# Editing a nanobody against a LytTR family regulator

The target is a two-component transcriptional regulator of the LytTR family, from Bacteroidota.

Target sequence: MLKCLIVDDDLMARTAMENLCKRAENLEIAASFASAEEALQFLNNDRVDLIFLDVEMPGLSGIELMDRLSSFPHIIITSARTEYAYEAFEYQVVDYLKKPITFLRFQRAMEKVLDAERRIQKYKEEAKDVYIREEGKLVRISLDDILFFENLGDYVTIRTANGKRHIIHGTMKGIDSKMKDPRFVKVHRSYIINLDKIKDIEENTLVIAETVIPISRSHKQGLLNRLNFL

Starting nanobody, numbered sequentially rather than by an antibody scheme: QVQLVESGGGLVQPGGSLRLSCAASGFSFDILYETWVRQAPGKGPEWIATIWDDGGTQYADSTKGRFTISRDNAKNTLYLQMTSLKPEDTALYYCARMAYDYSTGGYTYYRGPGTQVTVSS

Predicted starting complex, target first:
């Protein structure tokens, strides 16, 4: 389920696109805006996977919106004209939909988005590192070095094999959704652990390095299902 | 110049059947989808069914299995076949289409005036 944003100054064009998205069934419409300014304001506080962007809007254009993005969602450009196609591909947009948009052409664009998303997912699952933001800079951490994640209120700590702790702003739910490597398993509302680092497991606890970590009732079966028993 | 006109409404007994038609004229537009919507007295509009440019259809849960949307492109006419009618189906039924007009470069939503369906014993 991909979250999408629709940006088009024409109410009926937005309505048409909303209905196309609802028919697609693999999209959730996060918001729909009449202007690039409103879309940028929304994107300061929220993330989406995909933007359907009309490039011909009064005020701030769709091209100018793309210049100001601080994130990199997939972008599908819409326009009544074809002249913007060459400029659009400089921004590495996924597709360019000339109005009027047919359902078949919309489906083909969505296939390109899904293919791109699968490639990104596959790359993340094969990644050996993650990057975190710590004290205003990006820090690279090897997945092999991560022992576990622990919730501390509005923050998550990352415990590593070299004894270091890294503190990031976020939630355990957010970390769980972003960690695509199968070695990381949530075992408690406050803990996501690295399966490769478990020393032993007791009734309701496990040990990683010298730390005893509780296993919640709701997560216990999920943990046991991941283990290779003899 | 552009016109949608519904017909085929009327009084029908519970369990009965009725076929609504929506004739379109004056359109020189690309049609993305066409819909049937109903509005009962004192209630808001309720979407019933949609047929898309590719022939695909969608139905509201309240009428799924009882109502069928179709169209005849040669006659430029949209249909709603209604069966197993209930008193709760009593409403003004109107058709609509989302169309792209090349001359204005914009989308427009066109709606007919509706046809009354009354289900009563």
């Amino acid at each position: 389920m991909l979250k999408c944003l629709i940006v088009d100054d024409d109410l009926m064009a937005r309505t048409a696109m909303e209905n196309l998205c609802k028919r697609a069934e693999n999209l959730e419409i996060a918001a729909s805006f009449a202007s690039a300014e409103e879309a940028l304001q929304f994107l300061n506080n929220d993330r989406v996977d995909l933007i359907f962007l009309d490039v011909e809007m009064p005020g701030l254009s769709g091209i100018e919106l793309m210049d100001r993005l601080s994130s990199f969602p997939h972008i599908i450009i819409t326009s009544a004209r074809t002249e913007y196609a060459y400029e659009a591909f400089e921004y590495q947009v996924v597709d360019y939909l000339k109005k009027p948009i047919t359902f078949l052409r919309f489906q083909r664009a969505m296939e390109k988005v899904l293919d791109a998303e699968r490639r990104i997912q596959k790359y993340k699952e094969e990644a050996k590192d993650v990057y975190i933001r710590e004290e205003g800079k990006l820090v690279r951490i090897s997945l092999d070095d991560i022992l576990f994640f622990e919730n501390l209120g509005d923050y998550v700590t990352i415990r590593t094999a070299n004894g270091k702790r890294h503190i990031i702003h976020g939630t355990m739910k957010g970390i769980d959704s972003k960690m695509k490597d199968p070695r990381f398993v949530k075992v408690h509302r406050s803990y996501i652990i690295n399966l490769d680092k478990i020393k032993d497991i007791e009734e309701n606890t496990l040990v990683i390095a010298e730390t005893v970590i509780p296993i919640s009732r709701s997560h216990k079966q999920g943990l046991l299902n991941r283990l290779n028993f003899l | 110049q552009v016109q949608l006109v519904e017909s085929g409404g009327g009084l029908v007994q519970p369990g009965g059947s009725l076929r609504l038609s929506c004739a379109a004229s004056g359109f020189s537009f690309d049609i993305l989808y066409e819909t049937w919507v109903r509005q009962a007295p004192g209630k808001g509009p309720e979407w019933i069914a949609t047929i898309w440019d590719d022939g695909g259809t969608q139905y509201a849960d309240s009428t799924k299995g009882r109502f069928t949307i179709s169209r005849d492109n040669a006659k430029n006419t949209l249909y709603l076949q209604m069966t197993s009618l209930k008193p709760e189906d009593t409403a003004l039924y109107y058709c609509a289409r989302m169309a792209y007009d090349y001359s204005t470069g914009g989308y427009t939503y066109y709606r007919g005036p509706g046809t009354q369906v009354t289900v009563s014993s």

Every structure and binding outcome here is a computer prediction, not a measurement.

## Around the target's Asn19 and Arg23

Does the binder edit Asp54Tyr raise affinity over the starting design, our first reference? No, predicted affinity falls sharply. Asp54, in CDR2, forms a salt bridge with the target's Arg23, and with tyrosine there the binder has no reliable pose. A bulky neutral ring cannot replace that charge pairing, which probably explains the loss. Asp54 stays.

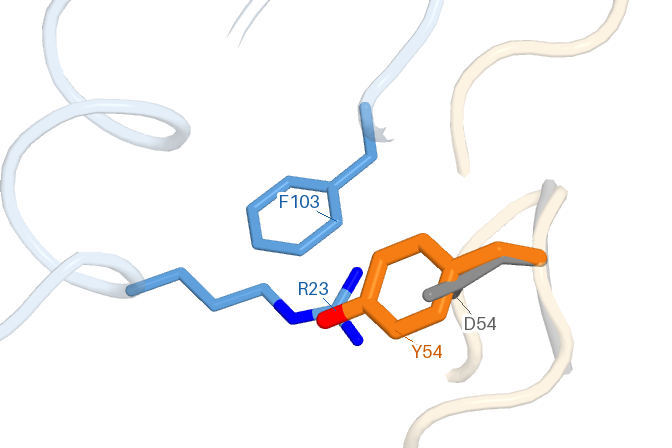
Asp54Tyr laid onto the reference pose near target Arg23 and Phe103, with the old side chain gray, the new one orange and target residues blue. Each close-up shows one of several predicted models, with close polar atoms joined by dashes; some don't hold up in repeat predictions, and the text doesn't count them.

Is the combination of Gly56Ser, Gln58Phe and Met98Val an upgrade? No, it is a large predicted downgrade. In the reference, Gly56 and Gln58 only graze the target's Arg23, while Met98 in CDR3 lies against the target's helical Met12, Thr15 and Ala16. The variant cannot be placed with confidence. Met98 has the most packing to lose, but this round cannot apportion blame, and all three edits are dropped.

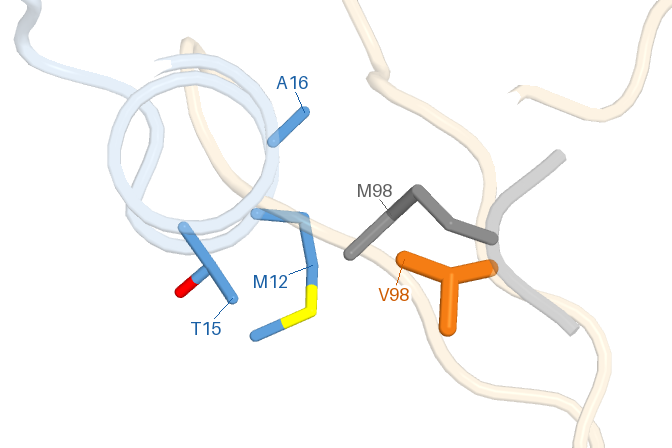
Met98Val laid onto the reference pose, with target Met12, Thr15 and Ala16.

Is Trp52Tyr a gain or a loss for binding? Seemingly a heavy loss, by the prediction. The binder's Trp52 rests against target Asn19, Leu20 and Arg23, and the tyrosine variant finds no convincing pose. Aromatic character alone appears insufficient: spanning these residues may take tryptophan's broader double ring. The reference stands.

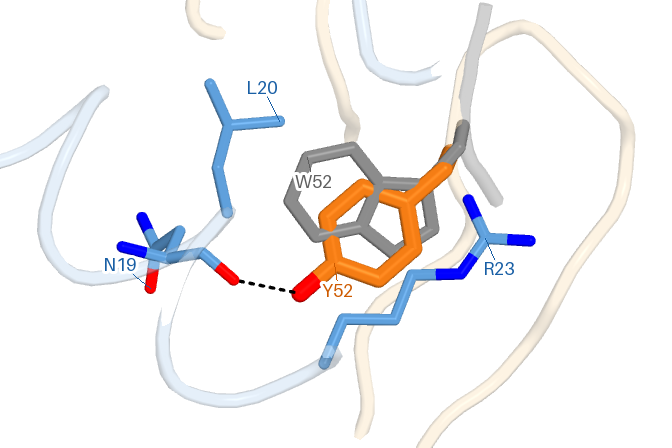
Trp52Tyr beside target Asn19, Leu20 and Arg23.

Would the Tyr33Leu variant outcompete the reference for the target? No, it would be expected to lose. Tyr33, in CDR1, both packs against the target's Asn19 and hydrogen-bonds to it. The variant's placement is uncertain, but a leucine side chain cannot make that bond and is probably a poorer partner for a polar amide. Tyr33 is kept.

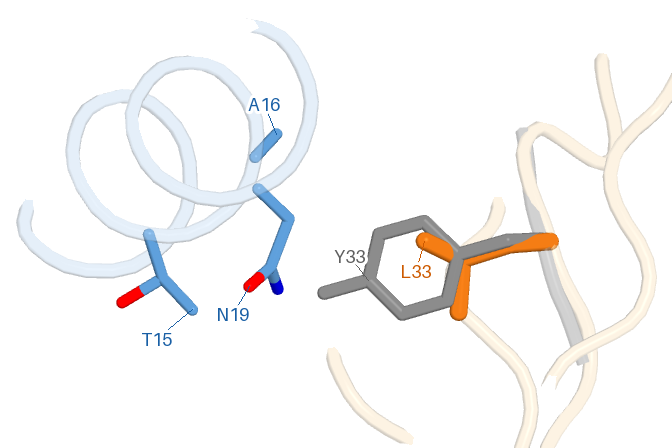
Tyr33Leu laid onto the reference pose, with target Thr15, Ala16 and Asn19.

## In and around the contact with the target's Pro100 loop

Would Ile31Asp hurt the binder's grip on the target? No, it is predicted to improve it. Neither residue makes a lasting target contact at this CDR1 position, and the neighboring Asp30 even loses its packing against target Pro100. The contacts do not explain the gain. The Asp31 variant becomes the reference.

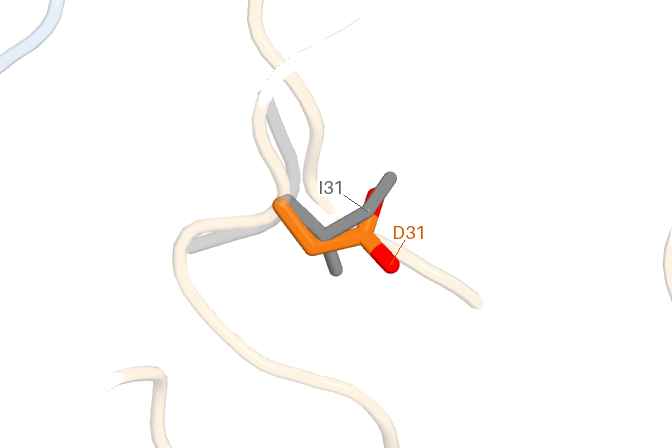
Ile31Asp, with no target residue near enough to be drawn.

Is Tyr100Met an affinity-raising edit? No, it greatly reduces computed affinity. The binder's Tyr100, in CDR3, lies against target Lys99 and Pro100. With methionine, the binder adopts a different pose in which this residue meets target Ile120 instead. Aromatic rings pack well on proline, so a flexible chain may be unable to hold the original arrangement. The edit is discarded.

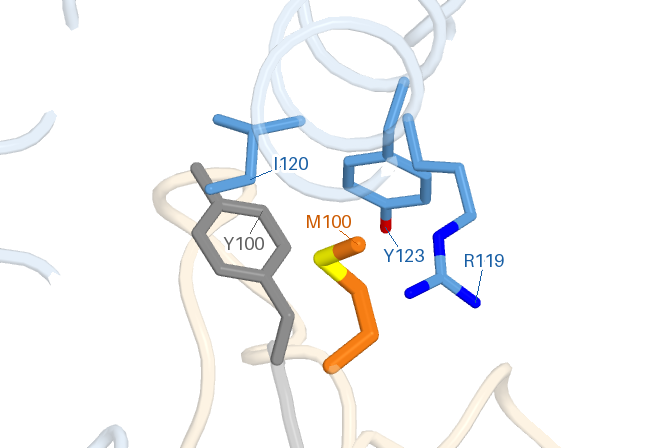
Tyr100Met, with the old binder laid onto the new pose near target Arg119, Ile120 and Tyr123.

Is Tyr100Gly an upgrade? No, it is modelled as a severe downgrade. Glycine keeps only a faint touch on target Pro100, and the pose shifts. The binder's Leu32 also comes away from target Ala16 and Leu20, and its Asp53 from target Thr102. Together with the methionine result, this suggests that the ring helps seat the whole binder. Tyr100 remains.

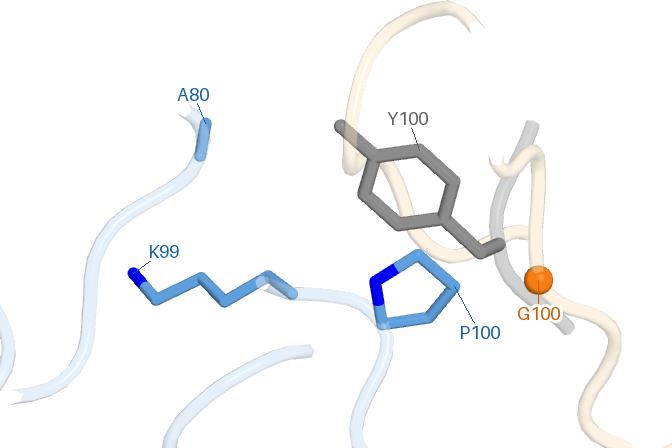
Tyr100Gly with target Ala80, Lys99 and Pro100.

Taken together, are Asp31Ile, Asp53Glu and Thr108Glu a gain or a loss? The prediction points to a loss. Glu53 keeps the hydrogen bond that Asp53 makes to the backbone of target Phe103 but gives up packing on target Thr102. Glu108 loses threonine's slight touch on target Met12, and position 31 still has no stable contact.

Elsewhere, the binder's Leu32 leaves target Ala16, Leu20 and Thr102, while its Tyr107 and Tyr109 gain packing on target Pro100 and Met12, respectively. Undoing the helpful Ile31Asp may contribute, but no edit is isolated, and none is carried forward from this round.

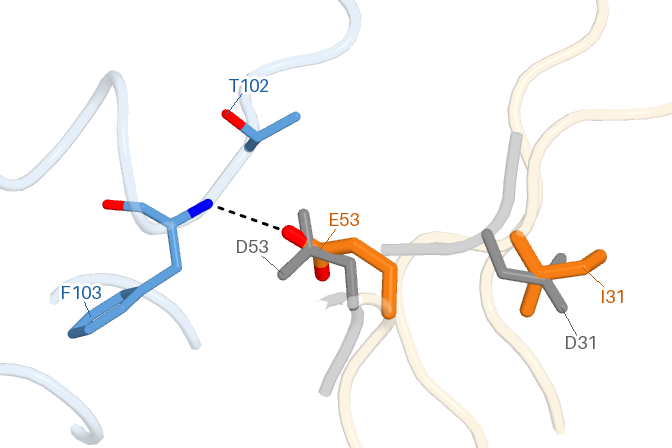
Asp53Glu and Asp31Ile, with target Thr102 and Phe103.

## Along the target's helix from Met12 to Arg23

Would the Trp52Asp variant outcompete the reference? No, it is predicted to lose by a wide margin. Aspartate could in principle pair with the target's Arg23, but it lacks the surface that tryptophan spreads over that residue, Asn19 and Leu20, and no dependable pose emerges. As with tyrosine here, the likely problem is lost packing area. Trp52 stays.

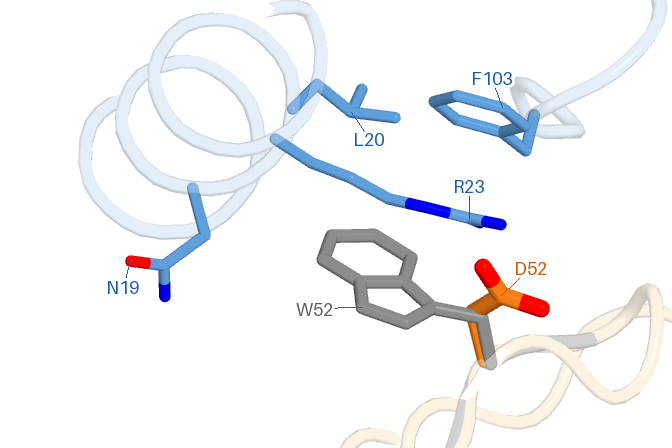
Trp52Asp laid onto the reference pose, with target Asn19, Leu20, Arg23 and Phe103.

Would Met98Val alone hurt the binder's grip? Yes, modelled binding weakens greatly. Methionine reaches target Met12, Thr15 and Ala16, whereas short, branched valine probably cannot, and the variant has no well-defined pose. The edit is rejected. It could by itself account for the second round's result, though that does not clear the two edits that accompany it there.

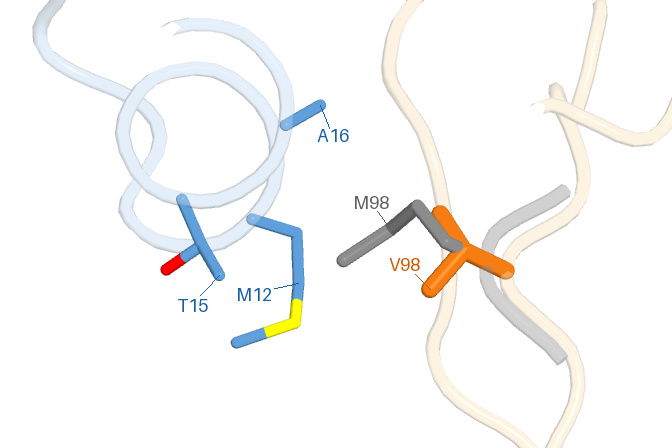
Met98Val overlaid on the reference pose beside target Met12, Thr15 and Ala16.

## CDR3 and the target's loops

Does Gly105Glu bring a gain in affinity? Yes, predicted affinity improves. Gly105 has no consistent contact, but glutamate packs against the target's Ala80 and forms a salt bridge with its Arg81. The binder's Tyr109 also gains packing on target Met12. A long acidic side chain seems to extend the interface to a nearby positive charge. This variant, carrying Asp31 and Glu105, is the new reference.

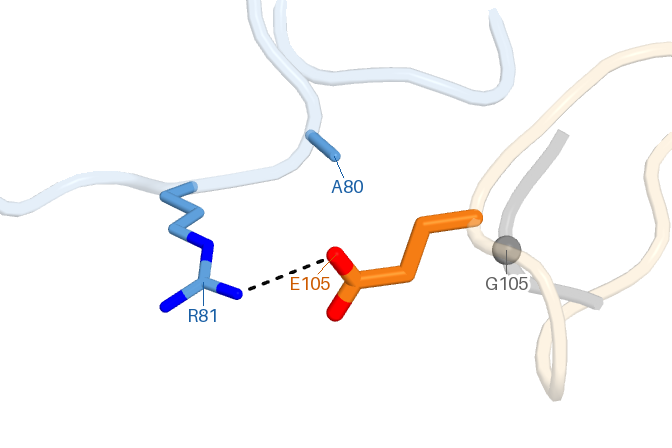
Gly105Glu with target Ala80 and Arg81.

Is the set of Asp31Ile, Asp53Glu and Gly106Lys an upgrade? Yes, a predicted upgrade. Position 31 again makes no lasting contact, and Lys106 only brushes target Asp10, as glycine does. Glu53 loses both the packing on target Thr102 and the backbone bond to target Phe103. The binder's Leu32 trades target Ala16, Leu20 and Thr102 for Pro100, which the binder's Tyr107 now also contacts.

These contacts offer no clear reason for the gain. Two of the edits also appear in the losing set with Thr108Glu, so it is tempting to credit Lys106, but the background now includes Glu105 too. All three edits pass into the reference as a group.

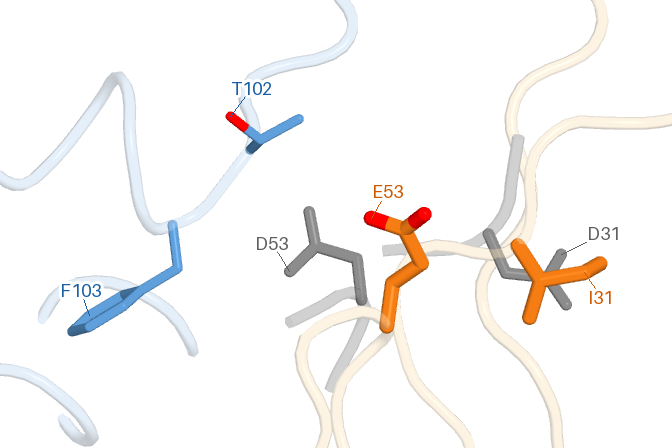
Asp53Glu and Asp31Ile, shown with target Thr102 and Phe103.

## Side chains facing the target's Arg23 and Pro100

Would you call Gln58Asp a gain or a loss? Seemingly a loss of predicted binding. In the present reference, the binder's Gln58 packs against target Arg23, whereas aspartate hardly reaches it and forms no salt bridge. A complementary charge apparently does little when the side chain is too short. Gln58 is retained.

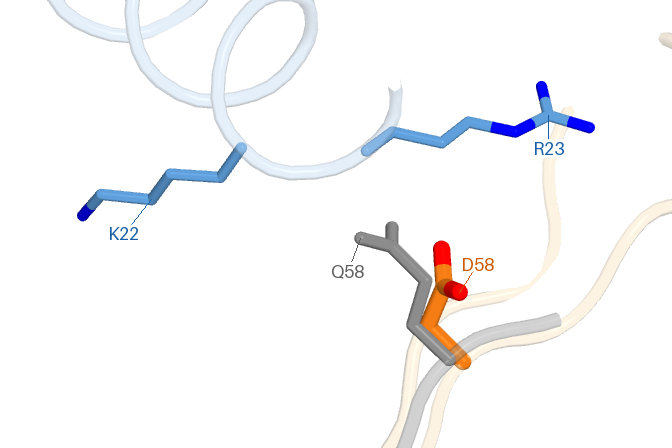
Gln58Asp with target Lys22 and Arg23.

Would a variant with Asp30Val, Gly56Gln and Tyr102His outcompete the reference? No, it is expected to fall behind. Val30 turns a marginal contact with target Pro100 into packing, and His102 rests on that proline as Tyr102 does. Gln56 packs against and hydrogen-bonds to target Arg23, which glycine only skims. The richer contacts do not account for the decline, and the edits cannot be judged separately. All are set aside.

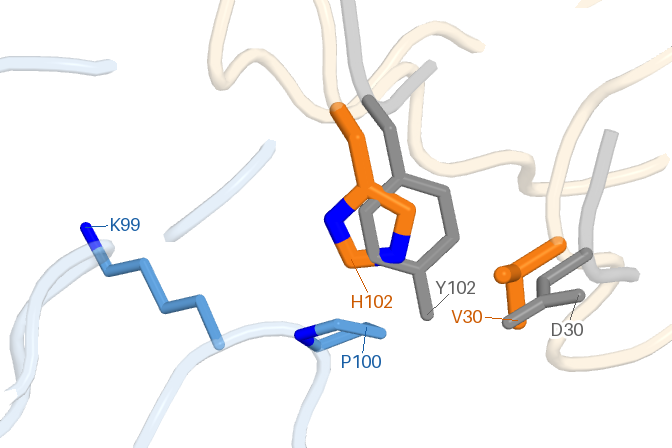
Tyr102His and Asp30Val, with target Lys99 and Pro100.

Would Gly56Glu loosen the binder's hold? Yes, it would weaken predicted binding. Glutamate replaces glycine's glancing contact with packing on target Arg23, but makes no salt bridge. Every variant that replaces Gly56 fares worse, although only this one isolates the position. CDR2 may need glycine's small size or backbone freedom, something the contacts cannot establish. Gly56 stays.

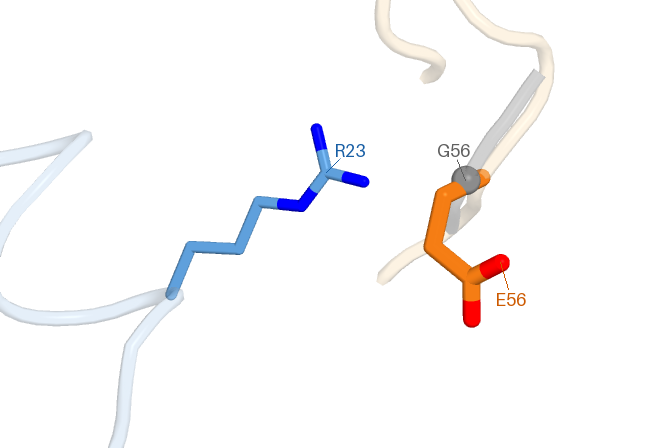
Gly56Glu beside target Arg23.

Is Gln58Arg a gain-of-affinity edit? No, computed affinity is about unchanged. Arginine preserves the packing on target Arg23, adds a hydrogen bond to its backbone and forms a salt bridge with target Glu25. Meanwhile, the hydrogen bond to target Asn19 passes from the binder's Tyr33 to its Trp52, which loses its packing on target Leu20. Gains and losses plausibly cancel, and the reference keeps Gln58.

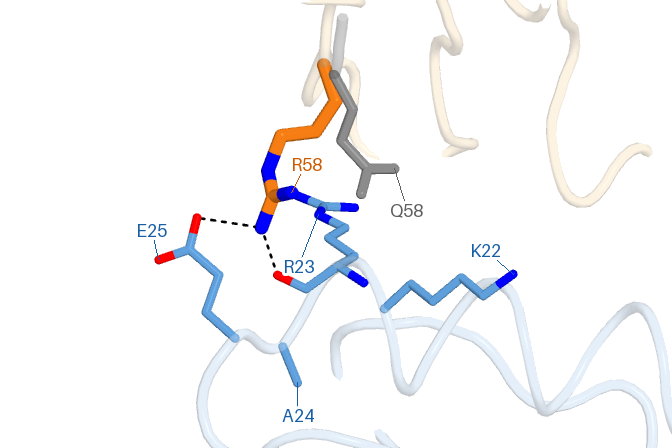
Gln58Arg with target Lys22, Arg23, Ala24 and Glu25.

Is Tyr107Phe an upgrade? No, the prediction is a steep downgrade. The binder's Tyr107 sits among target Met12, Ala13, Ala16, Lys99 and Pro100 and hydrogen-bonds to the backbone of target Ile101. Phenylalanine lacks only the hydroxyl, yet the variant has no trustworthy pose. That hydroxyl probably anchors the ring between helix and loop by satisfying a polar backbone group. Tyr107 is kept.

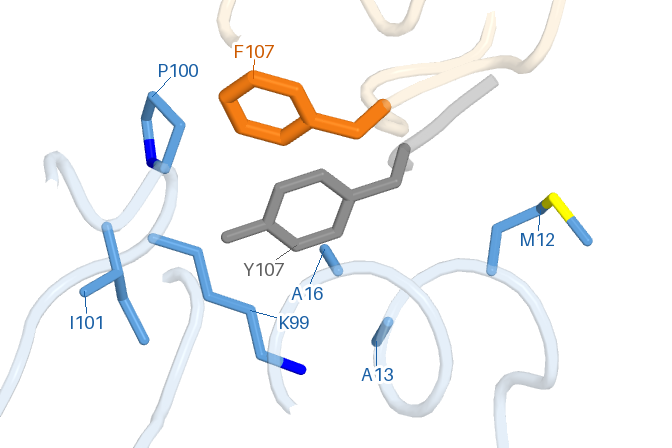
Tyr107Phe laid onto the reference pose, with target Met12, Ala13, Ala16, Lys99, Pro100 and Ile101.

## The whole interface

The best design of the series differs from the start by Asp53Glu, Gly105Glu and Gly106Lys. It is predicted to bind far better than the starting nanobody, and its interface is modelled with confidence.

Its sequence: QVQLVESGGGLVQPGGSLRLSCAASGFSFDILYETWVRQAPGKGPEWIATIWEDGGTQYADSTKGRFTISRDNAKNTLYLQMTSLKPEDTALYYCARMAYDYSTEKYTYYRGPGTQVTVSS

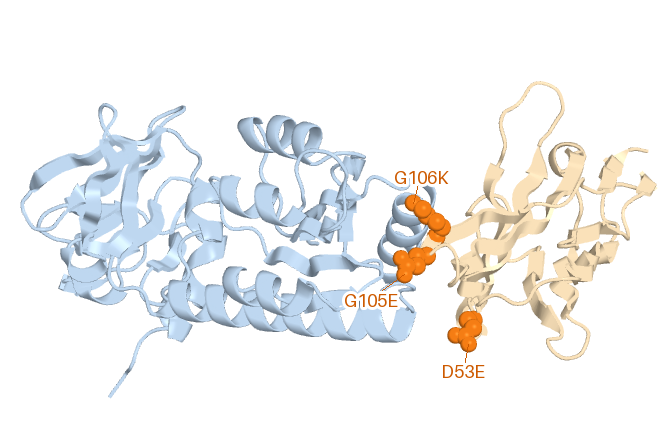
The whole final complex, with the target pale blue, the binder pale orange and the side chains that differ from the start as orange spheres.

The predictions favor a binder that holds both the target's Met12 to Arg23 helix and its Lys99 to Ile101 loop. Along the helix, that means a broad tryptophan at binder position 52, a long methionine at 98, a hydrogen-bonding tyrosine at 33 and an aspartate at 54 to pair with target Arg23. At the loop, they favor the binder's Tyr100 ring against the proline and its Tyr107, hydroxyl included, bridging across to the helix. Glutamate at binder position 105 adds a salt bridge to target Arg81, while position 58 accepts glutamine or arginine and position 56 does best as glycine.

They disfavor shrinking the main packing residues, shortening the binder's Gln58, or adding an acid merely because an arginine is nearby. Extra contacts alone are no reason to keep an edit, since several variants gain them without any improvement in predicted binding.